# Substitutions in an antibody Fv against a ubiquinone-binding protein

The target was a ubiquinone-binding protein from Cellvibrionales: MTTSINRTALLSYSSQQMFNIVNDILSYPDYMDNCVGSEILKQNESSMVARLDLKKGFLQHSFTTHNTLQEPERIIMALEKGPFDKFKGEWVFKELDKNSCKVSLDLEFEFSSFAIGLASNQLFTSVANNLVDALTARAREVYG

The starting Fv, with heavy (HC) and light (LC) chains each numbered sequentially: VH: QVQLVQSGAEVKKPGSSVKVSCKASGYTFTLYKDHWVRQAPGQGLEWMGWITPSYGNTQYNEKFKGRVTITADKSTSTAYMELSSLRSEDTAVYYCARLTSYDDYWGQGTTVTVSS VL: DIQMTQSPSSLSASVGDRVTITCKASQNVGDALAWYQQKPGKAPKSLISSYPDRASGVPSRFSGSGSGTDFTLTISSLQPEDFATYFCQQNFGNIRTFGQGTKVEIK

Computed backbone of the complex, before any changes:
Amino acid sequence: MTTSINRTALLSYSSQQMFNIVNDILSYPDYMDNCVGSEILKQNESSMVARLDLKKGFLQHSFTTHNTLQEPERIIMALEKGPFDKFKGEWVFKELDKNSCKVSLDLEFEFSSFAIGLASNQLFTSVANNLVDALTARAREVYG
Amino acid sequence: QVQLVQSGAEVKKPGSSVKVSCKASGYTFTLYKDHWVRQAPGQGLEWMGWITPSYGNTQYNEKFKGRVTITADKSTSTAYMELSSLRSEDTAVYYCARLTSYDDYWGQGTTVTVSS
Amino acid sequence: DIQMTQSPSSLSASVGDRVTITCKASQNVGDALAWYQQKPGKAPKSLISSYPDRASGVPSRFSGSGSGTDFTLTISSLQPEDFATYFCQQNFGNIRTFGQGTKVEIK
């Protein structure tokens, strides 16, 4: 079963500011519910390979994405490794004026087996649905 | 070229504290966790904790929680590990490290000897 | 906390032998696992870093397999320079736990 998440928000932060928040993978465990770990495995100016670790109760999953960085406008996420048959995502930061932007997340995923189960799908769906809100709250904490 | 250069060996008495420095160069210090690992003579590797220099947040091995403090100075690209209430069992080589999937970089190690 | 148990604790083998070292995690660590080589007096060196992928410059005779809780390091044809102690290490949740080590000695 393929799960699709589509979220948008109009924010009083520039596209560059929100790009920086989203791309700060190492800080995710500090504020993102159920994210307990992160690692940058490789990076250069236009790409990043990053692992995220999610946990809720007994459920533990890690996955690694290859992120193509089109700073400050877009981050394209492809699956490198993880418990998915399908995983792809895209962040778009559309500048509205010099101090505001529209942030959009489009995410699509499908777990690789029924053995991973419905509870794991619900965990990832909940995390993904709350991503934009978590990043918005984080931007307020970092930028005021 | 990535380098991690640690402060020199120390001899300490039980009950005191030690603070080991780790100066990083050749990479963007704030992008990577700075890890601390120790190895007692003849023993295996023991992870102590890490710091994320961009935020100053840390995570510690529960064994050392309450005794270990890891800090970072972004302006000098230097991390520090302080271990308090030293015991003879704390005699070990202490390493700082940048641990990633491909390019692990370790400091040269700092020998800390705790003896009365 | 996640415990890592390696097997065996030591082994003796000849040049050219196939060597297998296993590591068991007490909880599912996904692919957050690495293998390290350490020679006496030296800092550890990564062999398998983004599990199961070899670290940069590591010979193809080293390979990793397994997932979740059961992992294996294989050296397909042991060479004289492979004398060392080998550690597995998990880092799920950015907490790192090393196995106790496996010492590989040439017979």

All structures and outcomes here were predicted by computation, not measured.

## Step 1: HC K33R/LC N91A

HC K33R/LC N91A was flagged as probably binding far tighter than the starting design. In CDR-H1, HC Lys33 had only grazed target Leu26 and Ser38, whereas arginine hydrogen-bonded to both backbones and lay against Leu26. Its broad guanidinium group is well suited to such bridging. In CDR-L3, LC Ala91 gave up a side-chain hydrogen bond to target Arg51 but kept the backbone one. Arginine seemed the likelier contributor, though it was not tested alone. The pair became the current lead.

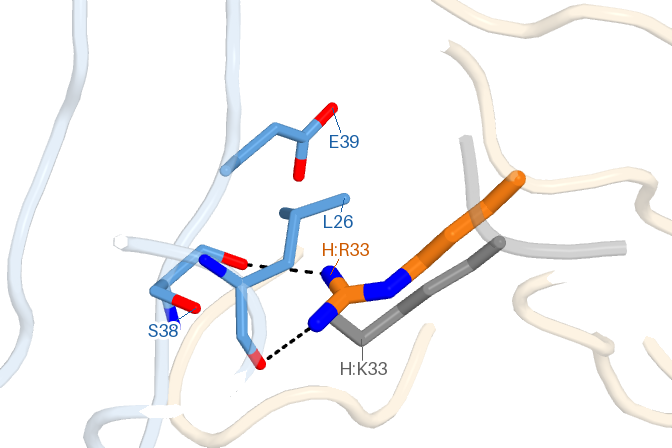
HC K33R beside target Leu26, Ser38 and Glu39, with the old side chain gray, the new one orange and target residues blue. Here and below, any dashes link polar atoms that lie close in one sampled model; only those that persist from model to model count as bonds in the text.

## Step 2: HC Y55L/LC N28E/LC F92M

Predicted binding after HC Y55L/LC N28E/LC F92M deteriorated sharply. LC Phe92 in CDR-L3 had covered target Val36, Asp53, Gln60, His61 and Ser62, while the slimmer methionine reached only Asp53 and Gln60. HC Leu55 lost tyrosine's hydrogen bond to target Asp24, and LC Glu28 lost asparagine's bond to the target Gln60 backbone. Any of these losses could have mattered, and the substitutions were dropped.

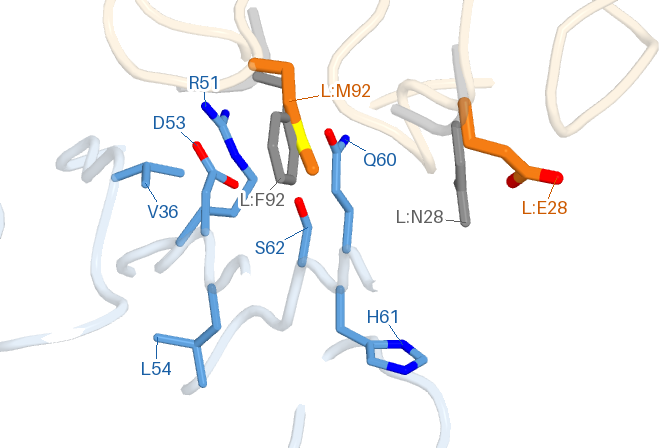
LC F92M/LC N28E near target Val36, Asp53, Gln60, His61 and Ser62.

## Step 3: LC R96D

Against the current lead, the LC R96D variant was predicted to bind far more weakly. LC Arg96 in CDR-L3 had formed a salt bridge with target Glu39, and aspartate found no lasting contact. Reversing the charge probably replaced attraction with repulsion. Arginine stayed.

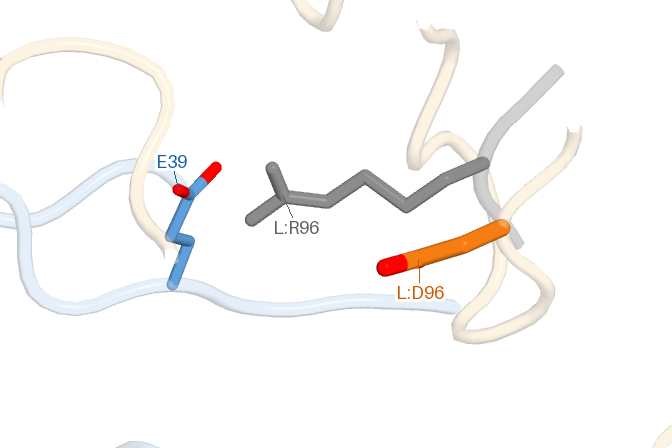
LC R96D beside target Glu39.

## Step 4: HC N57K

With HC N57K made, the Fv was expected to bind better. HC Asn57 in CDR-H2 had only brushed target Asp30 in the current lead, but the longer, positive lysine formed a salt bridge with it. HC Arg33 also gained a salt bridge to target Glu39, and HC Tyr55 moved its hydrogen bond from target Asp24 to Asp30. Better charge pairing plausibly explained the gain, and lysine was carried forward.

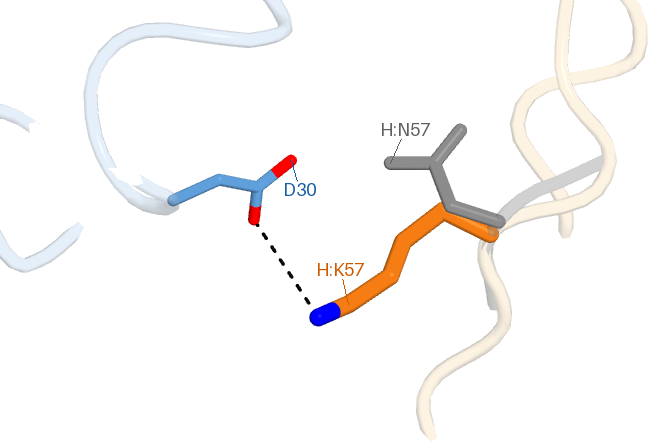
HC N57K beside target Asp30.

## Step 5: HC Y102S/LC N28R/LC S49N

The bottom line on HC Y102S/LC N28R/LC S49N was poorer predicted binding. HC Tyr102 in CDR-H3 had rested against target Lys42; serine instead touched target Leu41 and hydrogen-bonded to its backbone. LC Arg28 kept the backbone bond to target Gln60, and LC framework position 49 made no stable contact either way. Losing the ring may have been the cost, and none of these was kept.

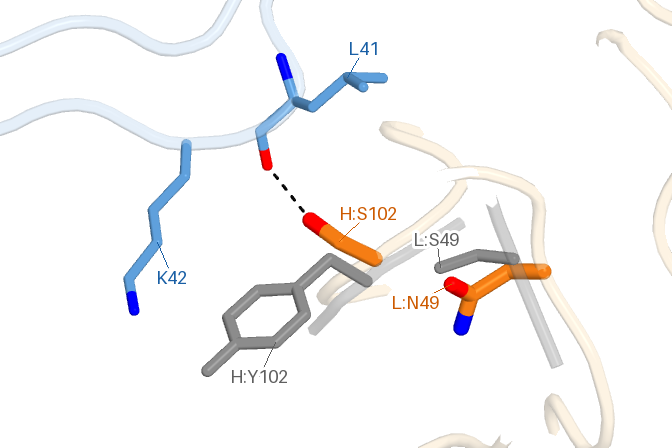
HC Y102S/LC S49N with target Leu41 and Lys42.

## Step 6: LC S49D/LC Y51R/LC F92K

The LC S49D/LC Y51R/LC F92K change hurt predicted binding badly. It added charge to the framework and removed the rings of LC Phe92 and of LC Tyr51, a CDR-L2 residue that had lain against target Lys42, Val49 and Glu80. The variant could not be placed reliably on the target, so its contacts offered no explanation. The current lead stood.

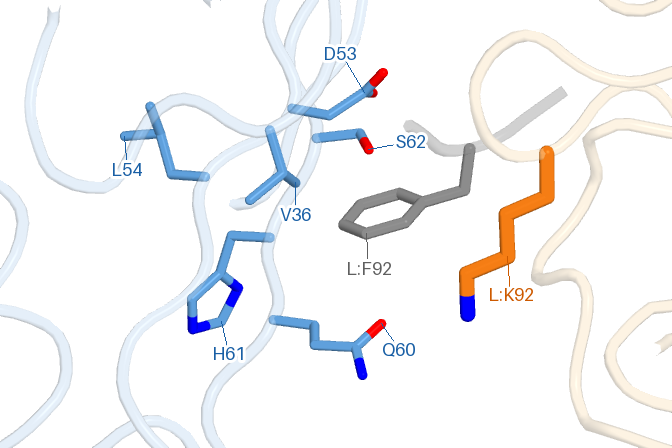
LC F92K with target Val36, Asp53, Gln60 and Ser62.

## Step 7: LC Y51F/LC G93P

LC Y51F/LC G93P was flagged as probably binding far more loosely than the current lead. LC Gly93 in CDR-L3 had made a backbone hydrogen bond to target Asp53. Proline, which lacks an amide hydrogen and stiffens a loop, lost that bond and leaned on target Val36. LC Phe51 traded tyrosine's packing for a backbone bond to target Lys81, and the bridge from HC Arg33 to target Glu39 disappeared. Proline was a plausible but unproven culprit, and both were discarded.

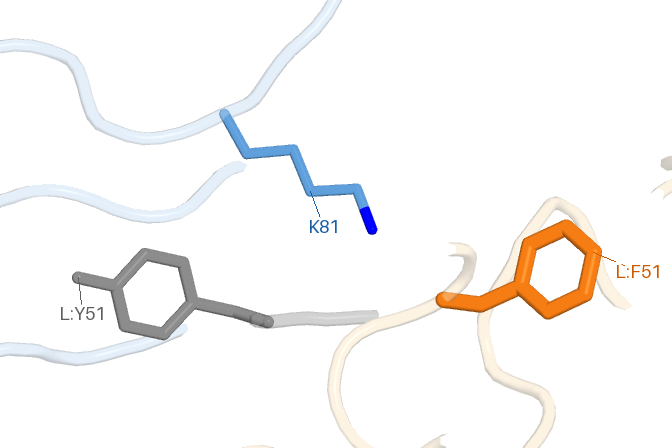
LC Y51F near target Lys81, with the old binder laid onto the new pose.

## Step 8: HC Y32V/LC N94L

Modelled binding after HC Y32V/LC N94L improved. LC Asn94 in CDR-L3 had skimmed target Val36 and Gly37, whereas leucine settled against target Pro29, a good nonpolar partner. In CDR-H1, HC Val32 gave up tyrosine's packing against target Gln43, while HC Tyr102 gained a backbone-to-backbone bond with target Leu41. The new hydrophobic contact may have helped, but the substitutions were not separated. Both joined the current lead.

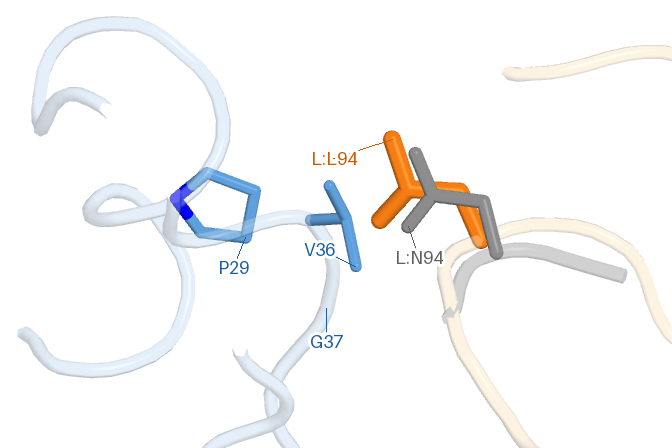
LC N94L with target Pro29, Val36 and Gly37.

## Step 9: HC T52N/HC Y55N/LC A32Q

Against the current lead, the HC T52N/HC Y55N/LC A32Q variant was computed to bind tighter. LC Ala32 in CDR-L1 had simply touched target Arg51; the longer, polar glutamine also hydrogen-bonded to it and reached target Ser62. The HC Thr100 backbone gained a bond to the same arginine. In CDR-H2, HC Asn52 preserved contact with target Leu26, while HC Asn55 largely let go of target Ser27 and Asp30. Gains around target Arg51 perhaps outweighed that loss, and all three were carried forward.

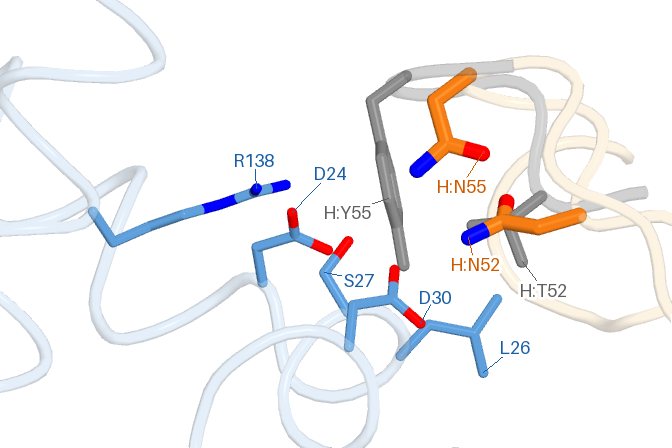
HC Y55N/HC T52N near target Asp24, Leu26, Ser27 and Asp30.

## Step 10: HC Y102R/LC V29S

With HC Y102R/LC V29S made, the Fv was expected to bind about equally well. HC Arg102 kept contact with target Leu41 and exchanged packing against target Lys42 for a salt bridge to target Glu80. LC Ser29 lost a marginal contact with target Gln60. Meanwhile, LC Tyr51 lost its hydrogen bond to target Glu80, and LC Asp31 its bridge to target Lys81. Gains and losses apparently cancelled, and the current lead stayed.

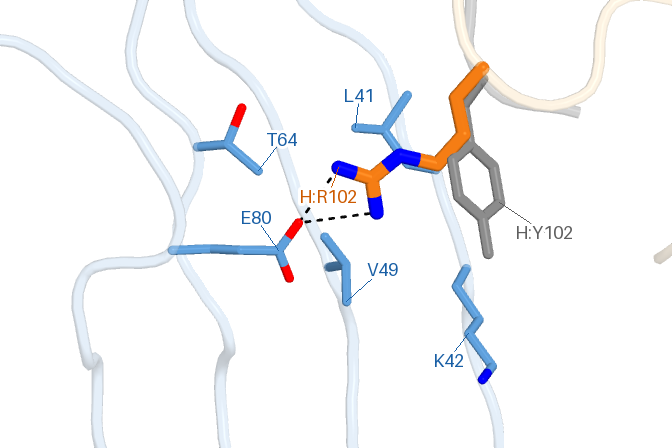
HC Y102R with target Leu41, Lys42 and Glu80.

## Step 11: HC V32F/LC Y51G

The bottom line on HC V32F/LC Y51G was essentially unaffected predicted binding. HC Phe32, like valine, stayed at the fringe of the interface. LC Gly51 surrendered tyrosine's hydrogen bond to target Glu80 and its packing against target Glu80 and Lys81. New hydrogen bonds elsewhere, including HC Asn55 to target Ser27, may have compensated. The ring at LC 51 thus seemed dispensable here, but neither substitution was adopted.

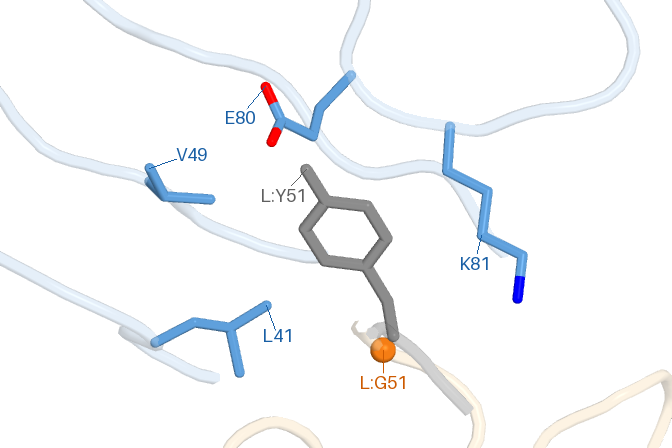
LC Y51G with target Leu41, Val49, Glu80 and Lys81.

## Step 12: HC R33K/LC R96S

The HC R33K/LC R96S change greatly hurt modelled binding. HC Lys33 retained the salt bridge to target Glu39 and the bond to the target Ser38 backbone, but lost the bond to the target Leu26 backbone. LC Ser96 made no lasting contact, removing the LC bridge to target Glu39. Together with step 3, this suggested that LC Arg96 mattered, though the lysine may have shared the blame. Both arginines were retained.

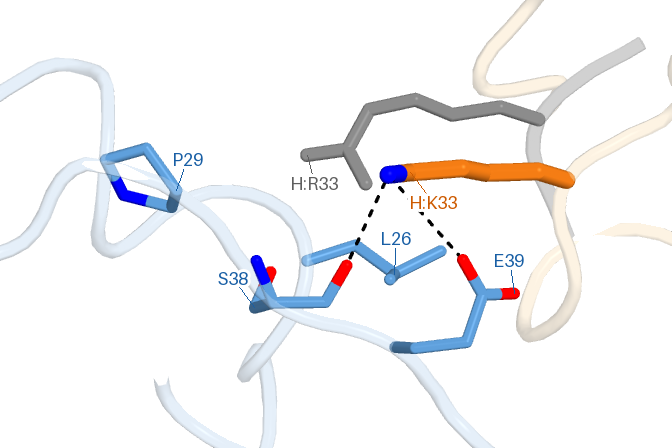
HC R33K with target Leu26, Pro29, Ser38 and Glu39.

## Step 13: HC K57N/LC Y51V

HC K57N/LC Y51V was flagged as probably binding more loosely than the current lead. HC Lys57 had by then been touching target Asp30 without a salt bridge, and asparagine hydrogen-bonded there instead. LC Val51 lost the target Glu80 contacts and made a backbone bond to target Lys81. Steps 4 and 11 pointed toward the lost positive charge as the likelier cause, without proving it. The pair was set aside.

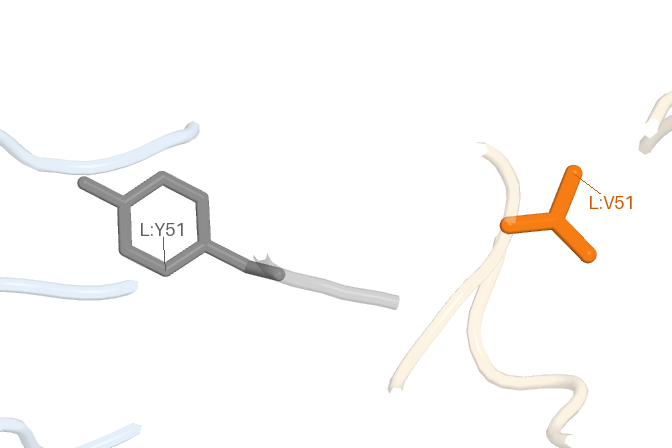
LC Y51V, with the old binder laid onto the new pose and no target residue close enough to draw.

## Step 14: HC R33F/LC L94Y

Computed binding after HC R33F/LC L94Y deteriorated steeply. HC Phe33 still lay against target Leu26, but could not replace arginine's hydrogen bonds or its salt bridge to target Glu39. LC Tyr94 kept contact with target Pro29 and added a backbone bond to target Val36. The lost polar network at HC 33 therefore seemed the better explanation, and neither was kept.

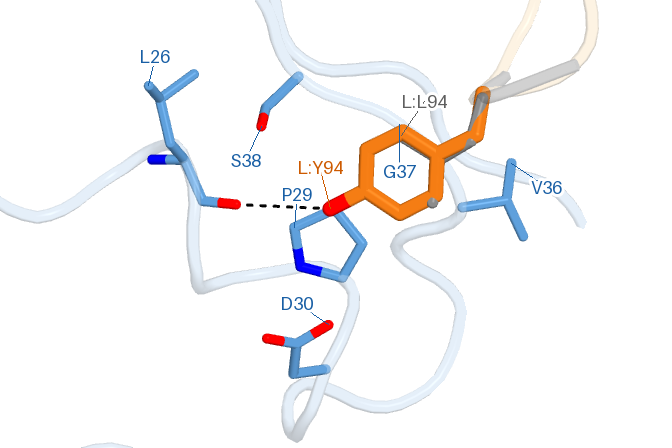
LC L94Y near target Pro29, Val36 and Gly37.

## Step 15: HC Y102K/LC Y51F/LC F92D

Against the current lead, the HC Y102K/LC Y51F/LC F92D variant was predicted to bind far more weakly. No trustworthy arrangement of the complex emerged, leaving the new contacts unknown. The substitutions removed the HC Tyr102 ring, the LC Tyr51 hydroxyl and the LC Phe92 ring, which had covered target Val36, Asp53, Lys55 and Gln60. An aspartate near target Asp53 might also have been repelled. The variant was dropped.

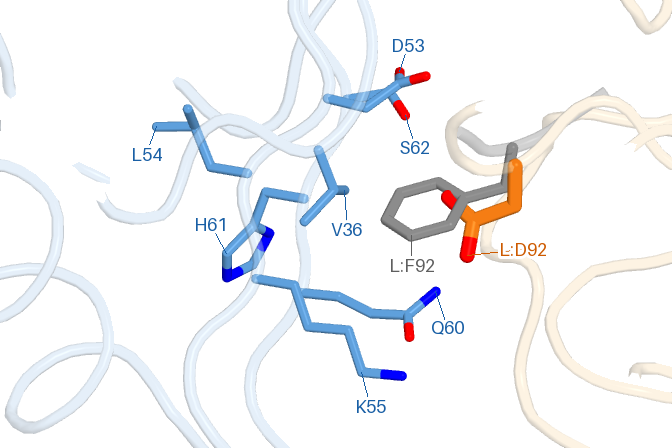
LC F92D near target Val36, Asp53, Lys55 and Gln60, with the variant laid onto the earlier design's pose.

## Step 16: HC T30I/LC N28T

The HC T30I/LC N28T change was roughly neutral for predicted binding. HC Ile30 in CDR-H1, like threonine, only brushed target Leu26. LC Thr28 in CDR-L1 preserved both the packing and the backbone hydrogen bond with target Gln60, presumably because neither required asparagine. The current lead was unchanged.

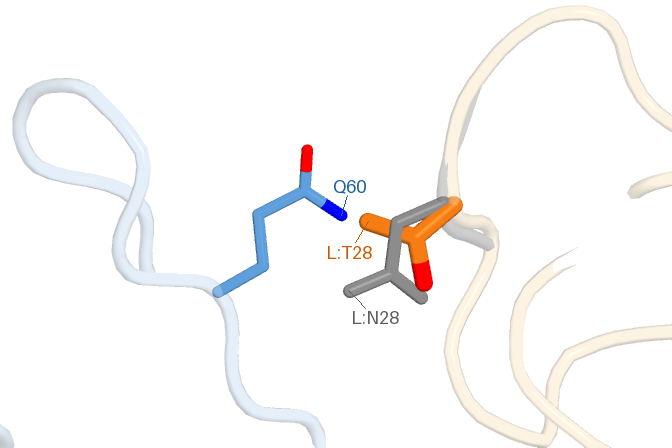
LC N28T beside target Gln60.

## The resulting design

The best design overall came from step 9 and was predicted to bind far better than the start. It carried HC Y32V/K33R/T52N/Y55N/N57K and LC A32Q/N91A/N94L.

Its sequence: VH: QVQLVQSGAEVKKPGSSVKVSCKASGYTFTLVRDHWVRQAPGQGLEWMGWINPSNGKTQYNEKFKGRVTITADKSTSTAYMELSSLRSEDTAVYYCARLTSYDDYWGQGTTVTVSS VL: DIQMTQSPSSLSASVGDRVTITCKASQNVGDQLAWYQQKPGKAPKSLISSYPDRASGVPSRFSGSGSGTDFTLTISSLQPEDFATYFCQQAFGLIRTFGQGTKVEIK

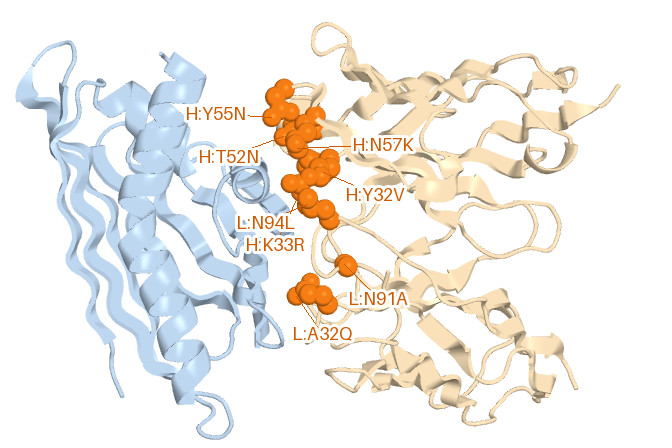
The final complex, with the target pale blue, the binder pale orange and side chains that differ from the start as orange spheres.

## What this target wants from a binder

The predictions favored positive side chains facing target Glu39 and Asp30. Single substitutions supported LC Arg96 and HC Lys57, and combined ones supported HC Arg33, which also bonded to the backbones of target Leu26 and Ser38.

On evidence from combined substitutions, they also favored an aromatic ring at LC 92 over target Val36, Asp53 and Gln60, glycine at LC 93 for its backbone bond to target Asp53, a nonpolar leucine at LC 94 against target Pro29, and glutamine at LC 32 to reach target Arg51. HC 102 accepted a large tyrosine or arginine, while HC 30, HC 32, LC 28 and LC 51 each tolerated at least one alternative.

The predictions argued against removing or reversing the charge at LC 96, replacing HC Arg33, placing a flexible or charged side chain at LC 92, and putting proline at LC 93.